# Nanobody variants against a Bacillota N-acetyltransferase

The target was an N-acetyltransferase from Bacillota, possibly a single domain of the protein. The site comprised two stretches of strand, their adjoining loops and one face of a helix.

Target sequence: MKIEYKEGLIVLKDQDEEVGYIKYVRKEENVIDVISTVVHEKYQGQGMAGKLFDALMGYVKDNSLKIIPSCSYIKKKLIKLPNSSDFLHK

The binder was a nanobody (VHH) of 119 residues.

Starting sequence: EVQLVESGGGLVQPGRSLTLSCAASGFNVRYFIMGWYRQAPGKQRELVAAINSGDTYYADSVKGRFTISRDNAKNSIYLQMNSLRPEDTALYYCARLLLVNGRWEAGVWGQGTQVTVSS

Computed backbone of the complex, before any changes:
Amino acid sequence: MKIEYKEGLIVLKDQDEEVGYIKYVRKEENVIDVISTVVHEKYQGQGMAGKLFDALMGYVKDNSLKIIPSCSYIKKKLIKLPNSSDFLHK
Amino acid sequence: EVQLVESGGGLVQPGRSLTLSCAASGFNVRYFIMGWYRQAPGKQRELVAAINSGDTYYADSVKGRFTISRDNAKNSIYLQMNSLRPEDTALYYCARLLLVNGRWEAGVWGQGTQVTVSS
Repeated sequence: MKIEYKEGLIVLKDQDEEVGYIKYVRKEENVIDVISTVVHEKYQGQGMAGKLFDALMGYVKDNSLKIIPSCSYIKKKLIKLPNSSDFLHK
Repeated sequence: EVQLVESGGGLVQPGRSLTLSCAASGFNVRYFIMGWYRQAPGKQRELVAAINSGDTYYADSVKGRFTISRDNAKNSIYLQMNSLRPEDTALYYCARLLLVNGRWEAGVWGQGTQVTVSS
């Protein structure tokens, strides 16, 4: 499995097949509004949304971004992290 | 601090080749769309080539002659310029392209590297 980064999308692939994605809108150079998380039906129930979340967090940390968690899945995952205030935009 | 440093420009005869390099610091090129722009005297900057994860773009005027590439390990992008013509004479810049609120922006520019194609 691999992650591809396109502006506005973080895409999880199994070789050439798209597994799912996180969609975001960049509000400022360092602020992204994460608006949806999608795992295609064939891949649901296999922890793929968690893999997308881990990729998002790597992207955010490596680039010192702040998140607006409009996506409910991402919001729930973020508030469970002990250091979530480091990533949240206010 | 985000920085981009271009190199590899020079004076060459028509039909010759050059390779431009762009070294990035303060971010990882693998996460972003990276592009080469050029600006001829008295003209606006124009996008010449761009690369992201798996896709490339070329302006019609350079298609088939120029090749953009990326080396994630060196945090660098390159522009191989073949079959150079006098109209390719310009100051060449690399840029990180972001889509901010629906507008494409190059938030930081390097100083550029001059390419001059003349006999």

Every statement about binding here rests on the assessment of predicted structures, so neither contacts nor outcomes were measured.

In the starting model, the binder's CDR1 loop lay against target Y5 and the helix residues Y59, D62 and N63. CDR2 met the target strand at E4, while CDR3 reached target E7 and the stretch from R26 to E29. Each round made one replacement in the incumbent, the best design up to that point.

## CDR1 between strand and helix

Round 1 changed I to H at position 33, where the isoleucine only grazed target E7. Predicted binding was far weaker, and the starting design stayed. The variant could not be placed reliably on the target. A polar ring may have fitted poorly where an aliphatic side chain had been, but so light a contact did little to explain the size of the loss.

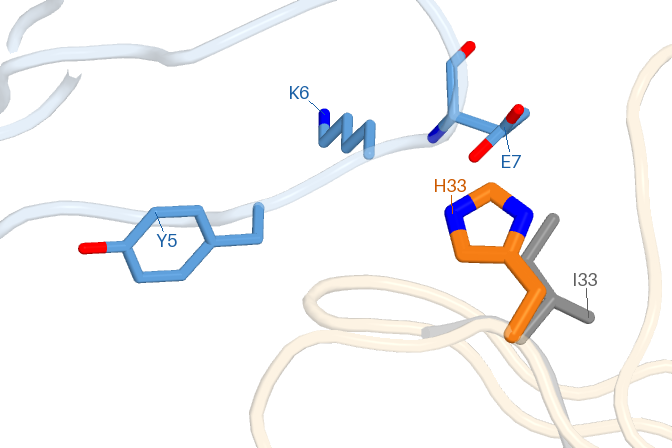
I to H at position 33, overlaid on the earlier pose, with the old side chain gray, the new one orange and target Y5, K6 and E7 blue. Each close-up shows one of several predicted models, with close polar atoms joined by dashes; the text counts only contacts that most of the models share.

Round 2 changed Y to F at position 31. The tyrosine rested against target Y5, Y59 and D62 and made a hydrogen bond to D62. The replacement was computed to be highly unfavorable and was dropped. No dependable binding geometry emerged. Phenylalanine keeps the ring but lacks the hydroxyl, which suggested that the bond to D62 helped to anchor the loop.

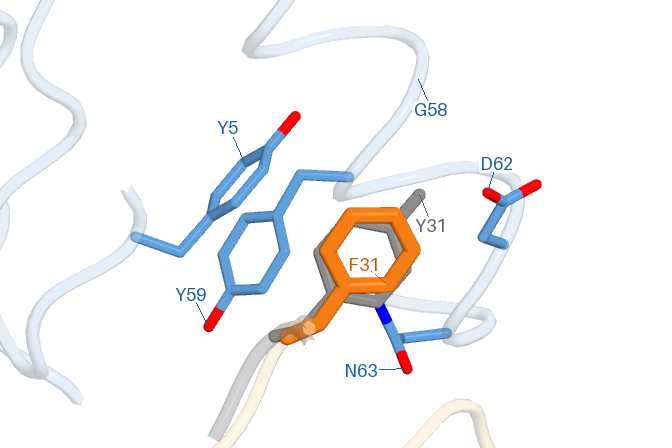
Y to F at position 31, overlaid on the earlier pose among target Y5, Y59, D62 and N63.

## CDR2 along the N-terminal strand

Round 3 changed S to G at position 53, whose serine lay against target E4. Predicted affinity was higher, and the variant became the incumbent. The glycine only brushed target E4, Y5 and K6, but binder N52 gained contact with K6 and a hydrogen bond to the E7 backbone. Binder Y31 also reached target N63, while binder L98 lost target E29. Removing the side chain probably let CDR2 settle closer to the strand.

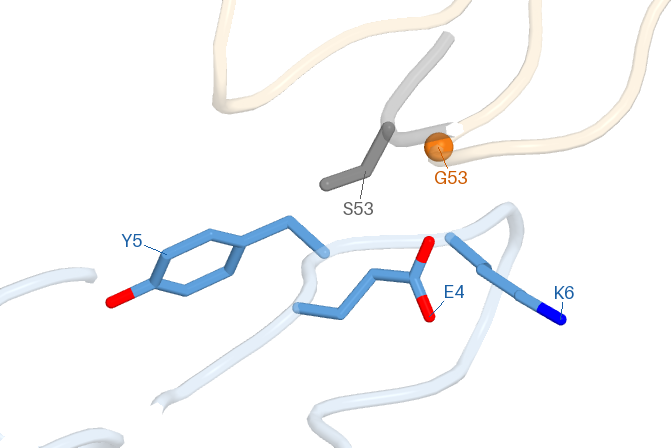
S to G at position 53, beside target E4, Y5 and K6.

Round 4 changed G to Y at position 53, putting a large ring where glycine had skimmed the strand. The variant ranked far lower, so glycine stayed. The tyrosine contacted target E4, and binder L98 regained target E29. However, the hydrogen bonds from binder N52 to target E7 and from the binder's G54 backbone to target E4 disappeared, as did the contact of binder V100 with target E28. The ring seemed to prop the loop away from its partners.

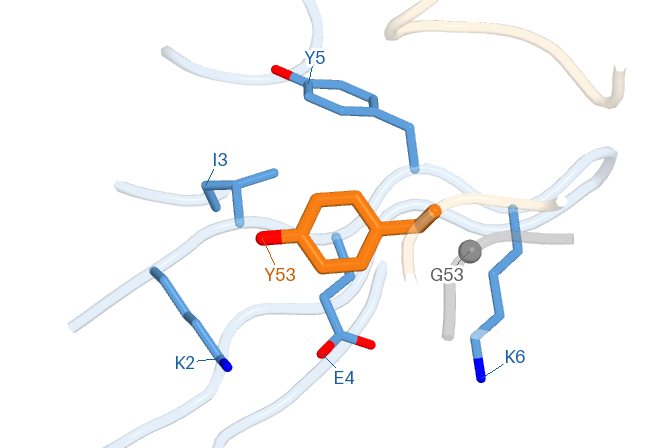
G to Y at position 53, along the target stretch from K2 to K6.

## CDR1 around target Y5 and N63

Round 5 changed R to I at position 30, where arginine leaned on target Y5. Predicted binding was essentially unchanged, and the incumbent kept its arginine. Isoleucine made only faint contact with Y5, while binder L98 picked up target E29. The positive charge at this position appeared to matter little.

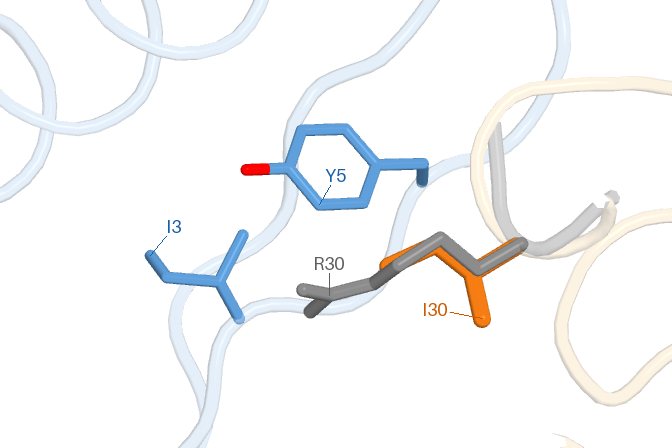
R to I at position 30, near target I3 and Y5.

Round 6 changed Y to W at position 31. In this incumbent the tyrosine touched target Y5, Y59, D62 and N63 and still bonded to D62. Predicted affinity was much lower, and tyrosine was retained. The modelled complex had no trustworthy arrangement. The indole was probably too bulky for the space between strand and helix, and like phenylalanine it offered D62 no hydroxyl.

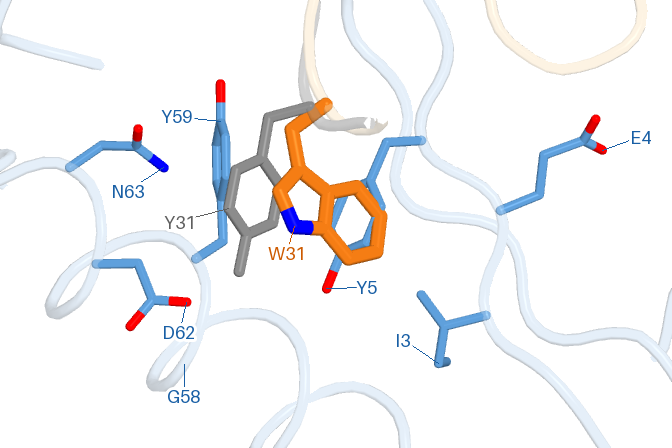
Y to W at position 31, overlaid on the earlier pose with target Y5, Y59, D62 and N63.

Round 7 changed F to R at position 32, whose ring sat against target N63. This was predicted to weaken binding greatly and was not kept. The arginine formed salt bridges with target E7 and E29 but also pressed against the like-charged target R26. The binder shifted, its N28 gaining a hydrogen bond to N63 while its L98 and V100 came off R26 and its L99 lost packing against E7. The new salt bridges apparently could not pay for the repulsion and the displaced CDR3.

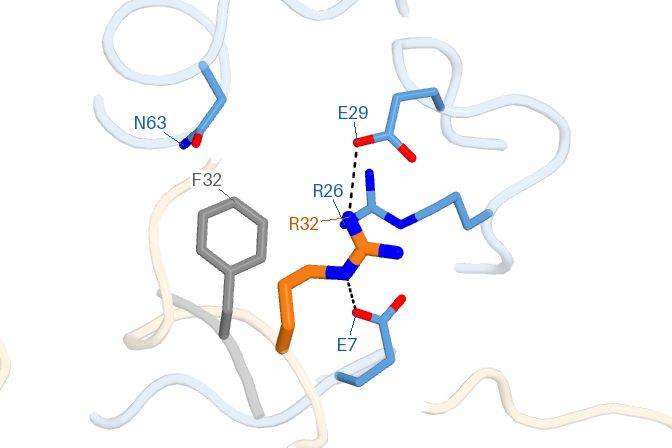
F to R at position 32, with target E7, R26, E29 and N63.

## CDR2 and CDR3 on the strands

Round 8 changed N to Y at position 52 in CDR2. The asparagine lay along target K6 and hydrogen-bonded to the backbone of target E7. The variant ranked far below the incumbent and was set aside. Its position on the target was uncertain. A long aromatic side chain probably could not reproduce the short amide's bond to the backbone.

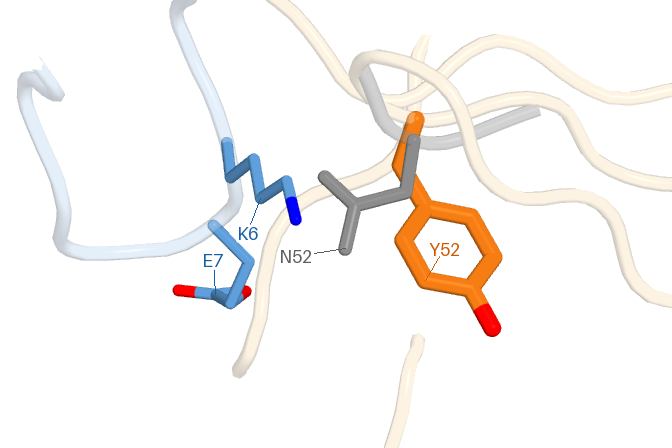
N to Y at position 52, overlaid on the earlier pose beside target K6 and E7.

Round 9 changed L to E at position 98 in CDR3, where leucine contacted target R26. Predicted binding was much weaker, so leucine remained. No reliable pose was obtained. Although glutamate could in principle pair with R26, it removed a hydrophobic surface and would have brought negative charge near target E29, and either effect may have contributed.

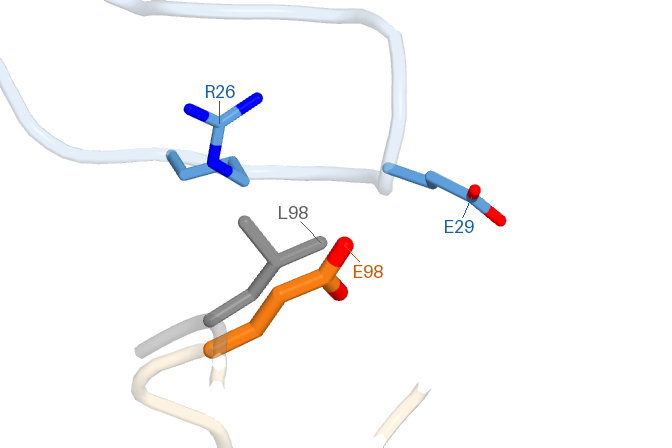
L to E at position 98, overlaid on the earlier pose near target R26 and E29.

Round 10 changed G to A at position 53, adding a methyl group where glycine lightly met target E4, Y5 and K6. The replacement was computed to be unfavorable, and glycine was kept. Alanine rested on E4, but binder N52 and G54 lost the same hydrogen bonds as in round 4. Serine, alanine and tyrosine all contacted E4 and all ranked below glycine, suggesting that even a small side chain hindered the loop's fit.

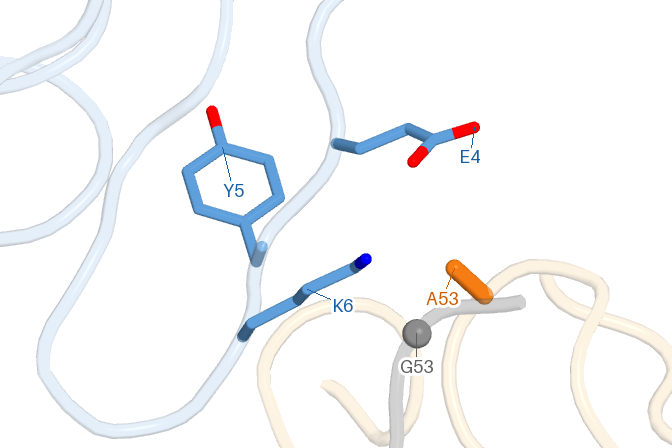
G to A at position 53, beside target E4, Y5 and K6.

## CDR3 and the target stretch from R26 to E29

Round 11 changed V to I at position 100, where valine lay across target R26 and E28. The replacement was predicted to strengthen binding and was carried forward alongside G53. Isoleucine kept both partners, binder L98 gained target E29, and binder Y31 lost target N63. The extra carbon may have covered the aliphatic parts of these charged target side chains more fully.

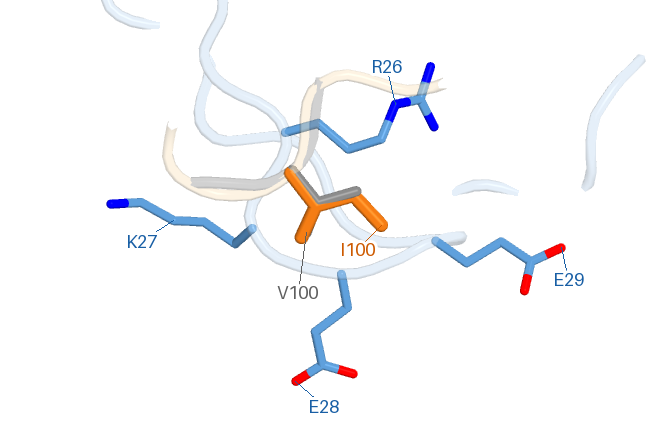
V to I at position 100, with target R26, K27, E28 and E29.

Round 12 changed W to Y at position 104. The tryptophan had touched target E7 in the starting design but had no persistent target contact in the incumbent. The variant ranked higher and became the new incumbent. Tyrosine had no consistent target partner either, so the contacts did not explain the gain. An indirect effect on the shape of CDR3 was possible.

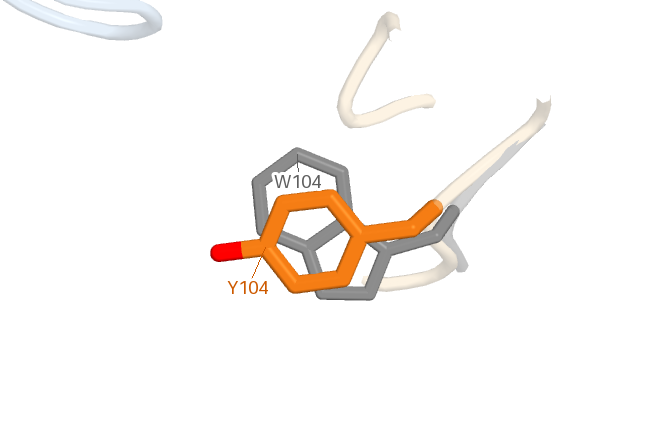
W to Y at position 104, with no target residue close enough to be drawn.

Round 13 changed N to W at position 101. The asparagine's backbone hydrogen-bonded to that of target R26, and the residue also lay against target K27 and bonded to its backbone. Predicted affinity was far lower, and the incumbent stood. The variant found no convincing placement. Tryptophan probably gave up the bond to K27, and its bulk may have disrupted the backbone pairing as well.

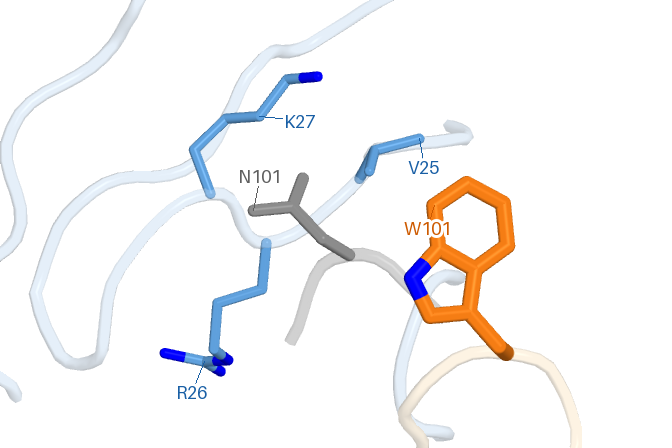
N to W at position 101, overlaid on the earlier pose by target V25, R26 and K27.

## CDR2 at target E7 and CDR1 at target D62

Round 14 again changed N to Y at position 52, now in a binder carrying I100 and Y104. The asparagine still contacted target K6 and bonded to the E7 backbone. Predicted binding was far weaker, and asparagine stayed. The tyrosine made no lasting contact with the target, which supported the inference that a large ring could not stand in for the amide.

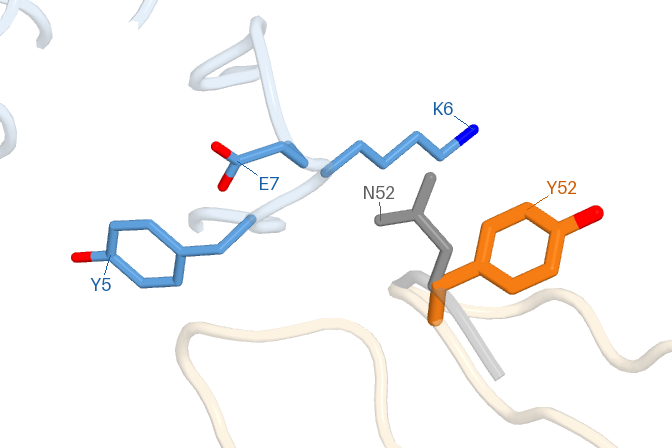
N to Y at position 52, with target Y5, K6 and E7.

Round 15 changed N to Q at position 52, lengthening by one methylene the side chain that met target K6 and E7. This was computed to be strongly unfavorable and was discarded. The glutamine ended up at a different part of the site, faintly touching target N63 and S64, and binder I100 lost target E28. Together with the tyrosine results, this suggested that the position needed asparagine's short reach and that an amide alone was not enough.

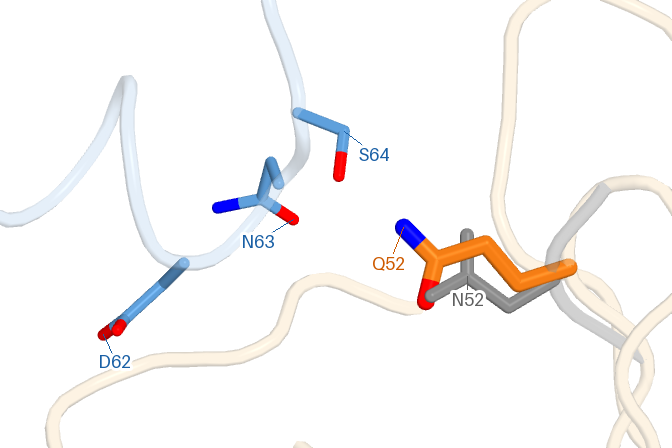
N to Q at position 52, with the old binder overlaid on the new pose near target D62, N63 and S64.

Round 16 changed Y to F at position 31, this time in the incumbent carrying G53, I100 and Y104. The tyrosine contacted target Y5, Y59 and D62, with its hydrogen bond to D62 intact. The variant ranked lower and was not adopted. Phenylalanine kept those packing partners and added target N63, but made no hydrogen bond. The penalty was smaller than in round 2, perhaps because the rest of the interface now held the binder in place without the hydroxyl.

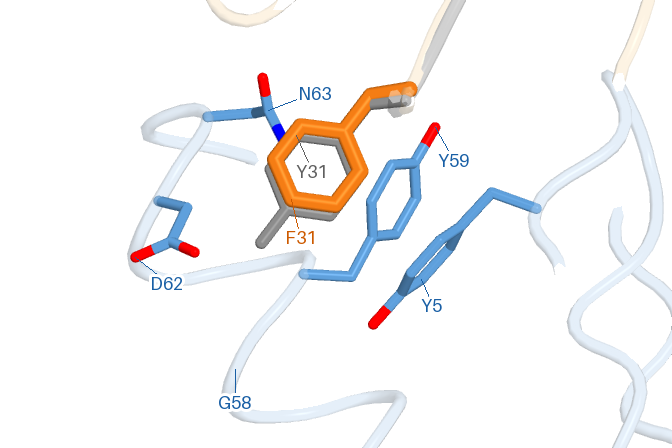
Y to F at position 31, among target Y5, Y59, D62 and N63.

## The whole interface

The best design overall was the incumbent from round 12, which combined S to G at position 53, V to I at position 100 and W to Y at position 104. It ranked far higher than the starting design, and its interface was predicted with confidence.

Final sequence: EVQLVESGGGLVQPGRSLTLSCAASGFNVRYFIMGWYRQAPGKQRELVAAINGGDTYYADSVKGRFTISRDNAKNSIYLQMNSLRPEDTALYYCARLLLINGRYEAGVWGQGTQVTVSS

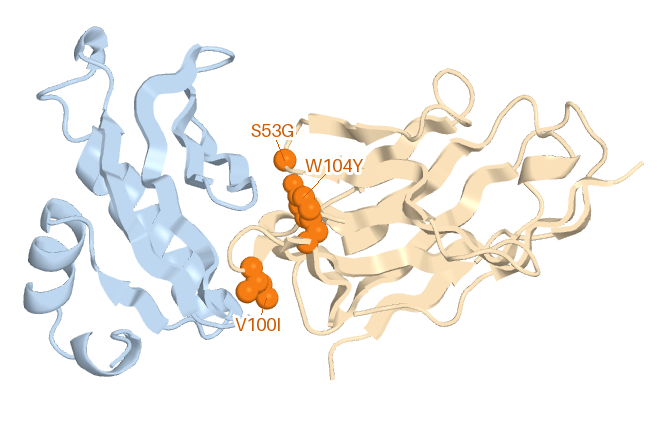
The whole final complex, with the target pale blue, the binder pale orange and the side chains that differ from the start as orange spheres.

In CDR1, the predictions favored tyrosine at position 31, with its ring against target Y5 and Y59 and a hydrogen bond to D62. Beside it they favored the hydrophobic binder residues F32, on target N63, and I33, on target E7. Position 30 accepted either arginine or isoleucine.

In CDR2, they favored a compact loop close to the strand, with asparagine at position 52 bonding to the target E7 backbone and glycine at position 53. In the final model the G53 backbone paired with that of target Y5, the G54 backbone bonded to target E4, and binder D55 formed a salt bridge with target K6.

In CDR3, they favored aliphatic side chains, L98 and I100, across target R26, E28 and E29, with binder N101 bonding to the backbone of target R26 and K27. Binder R96 formed a salt bridge with target E29 and binder L99 held target E7, though neither was varied. Tyrosine was preferred to tryptophan at position 104, for no reason evident in the contacts.

The predictions argued against adding a side chain at position 53, lengthening the one at 52 or putting a bulky ring at 101. They also disfavored phenylalanine or tryptophan at 31, histidine at 33, and the charged residues tried at 32 and 98, even where an opposite charge lay nearby on the target.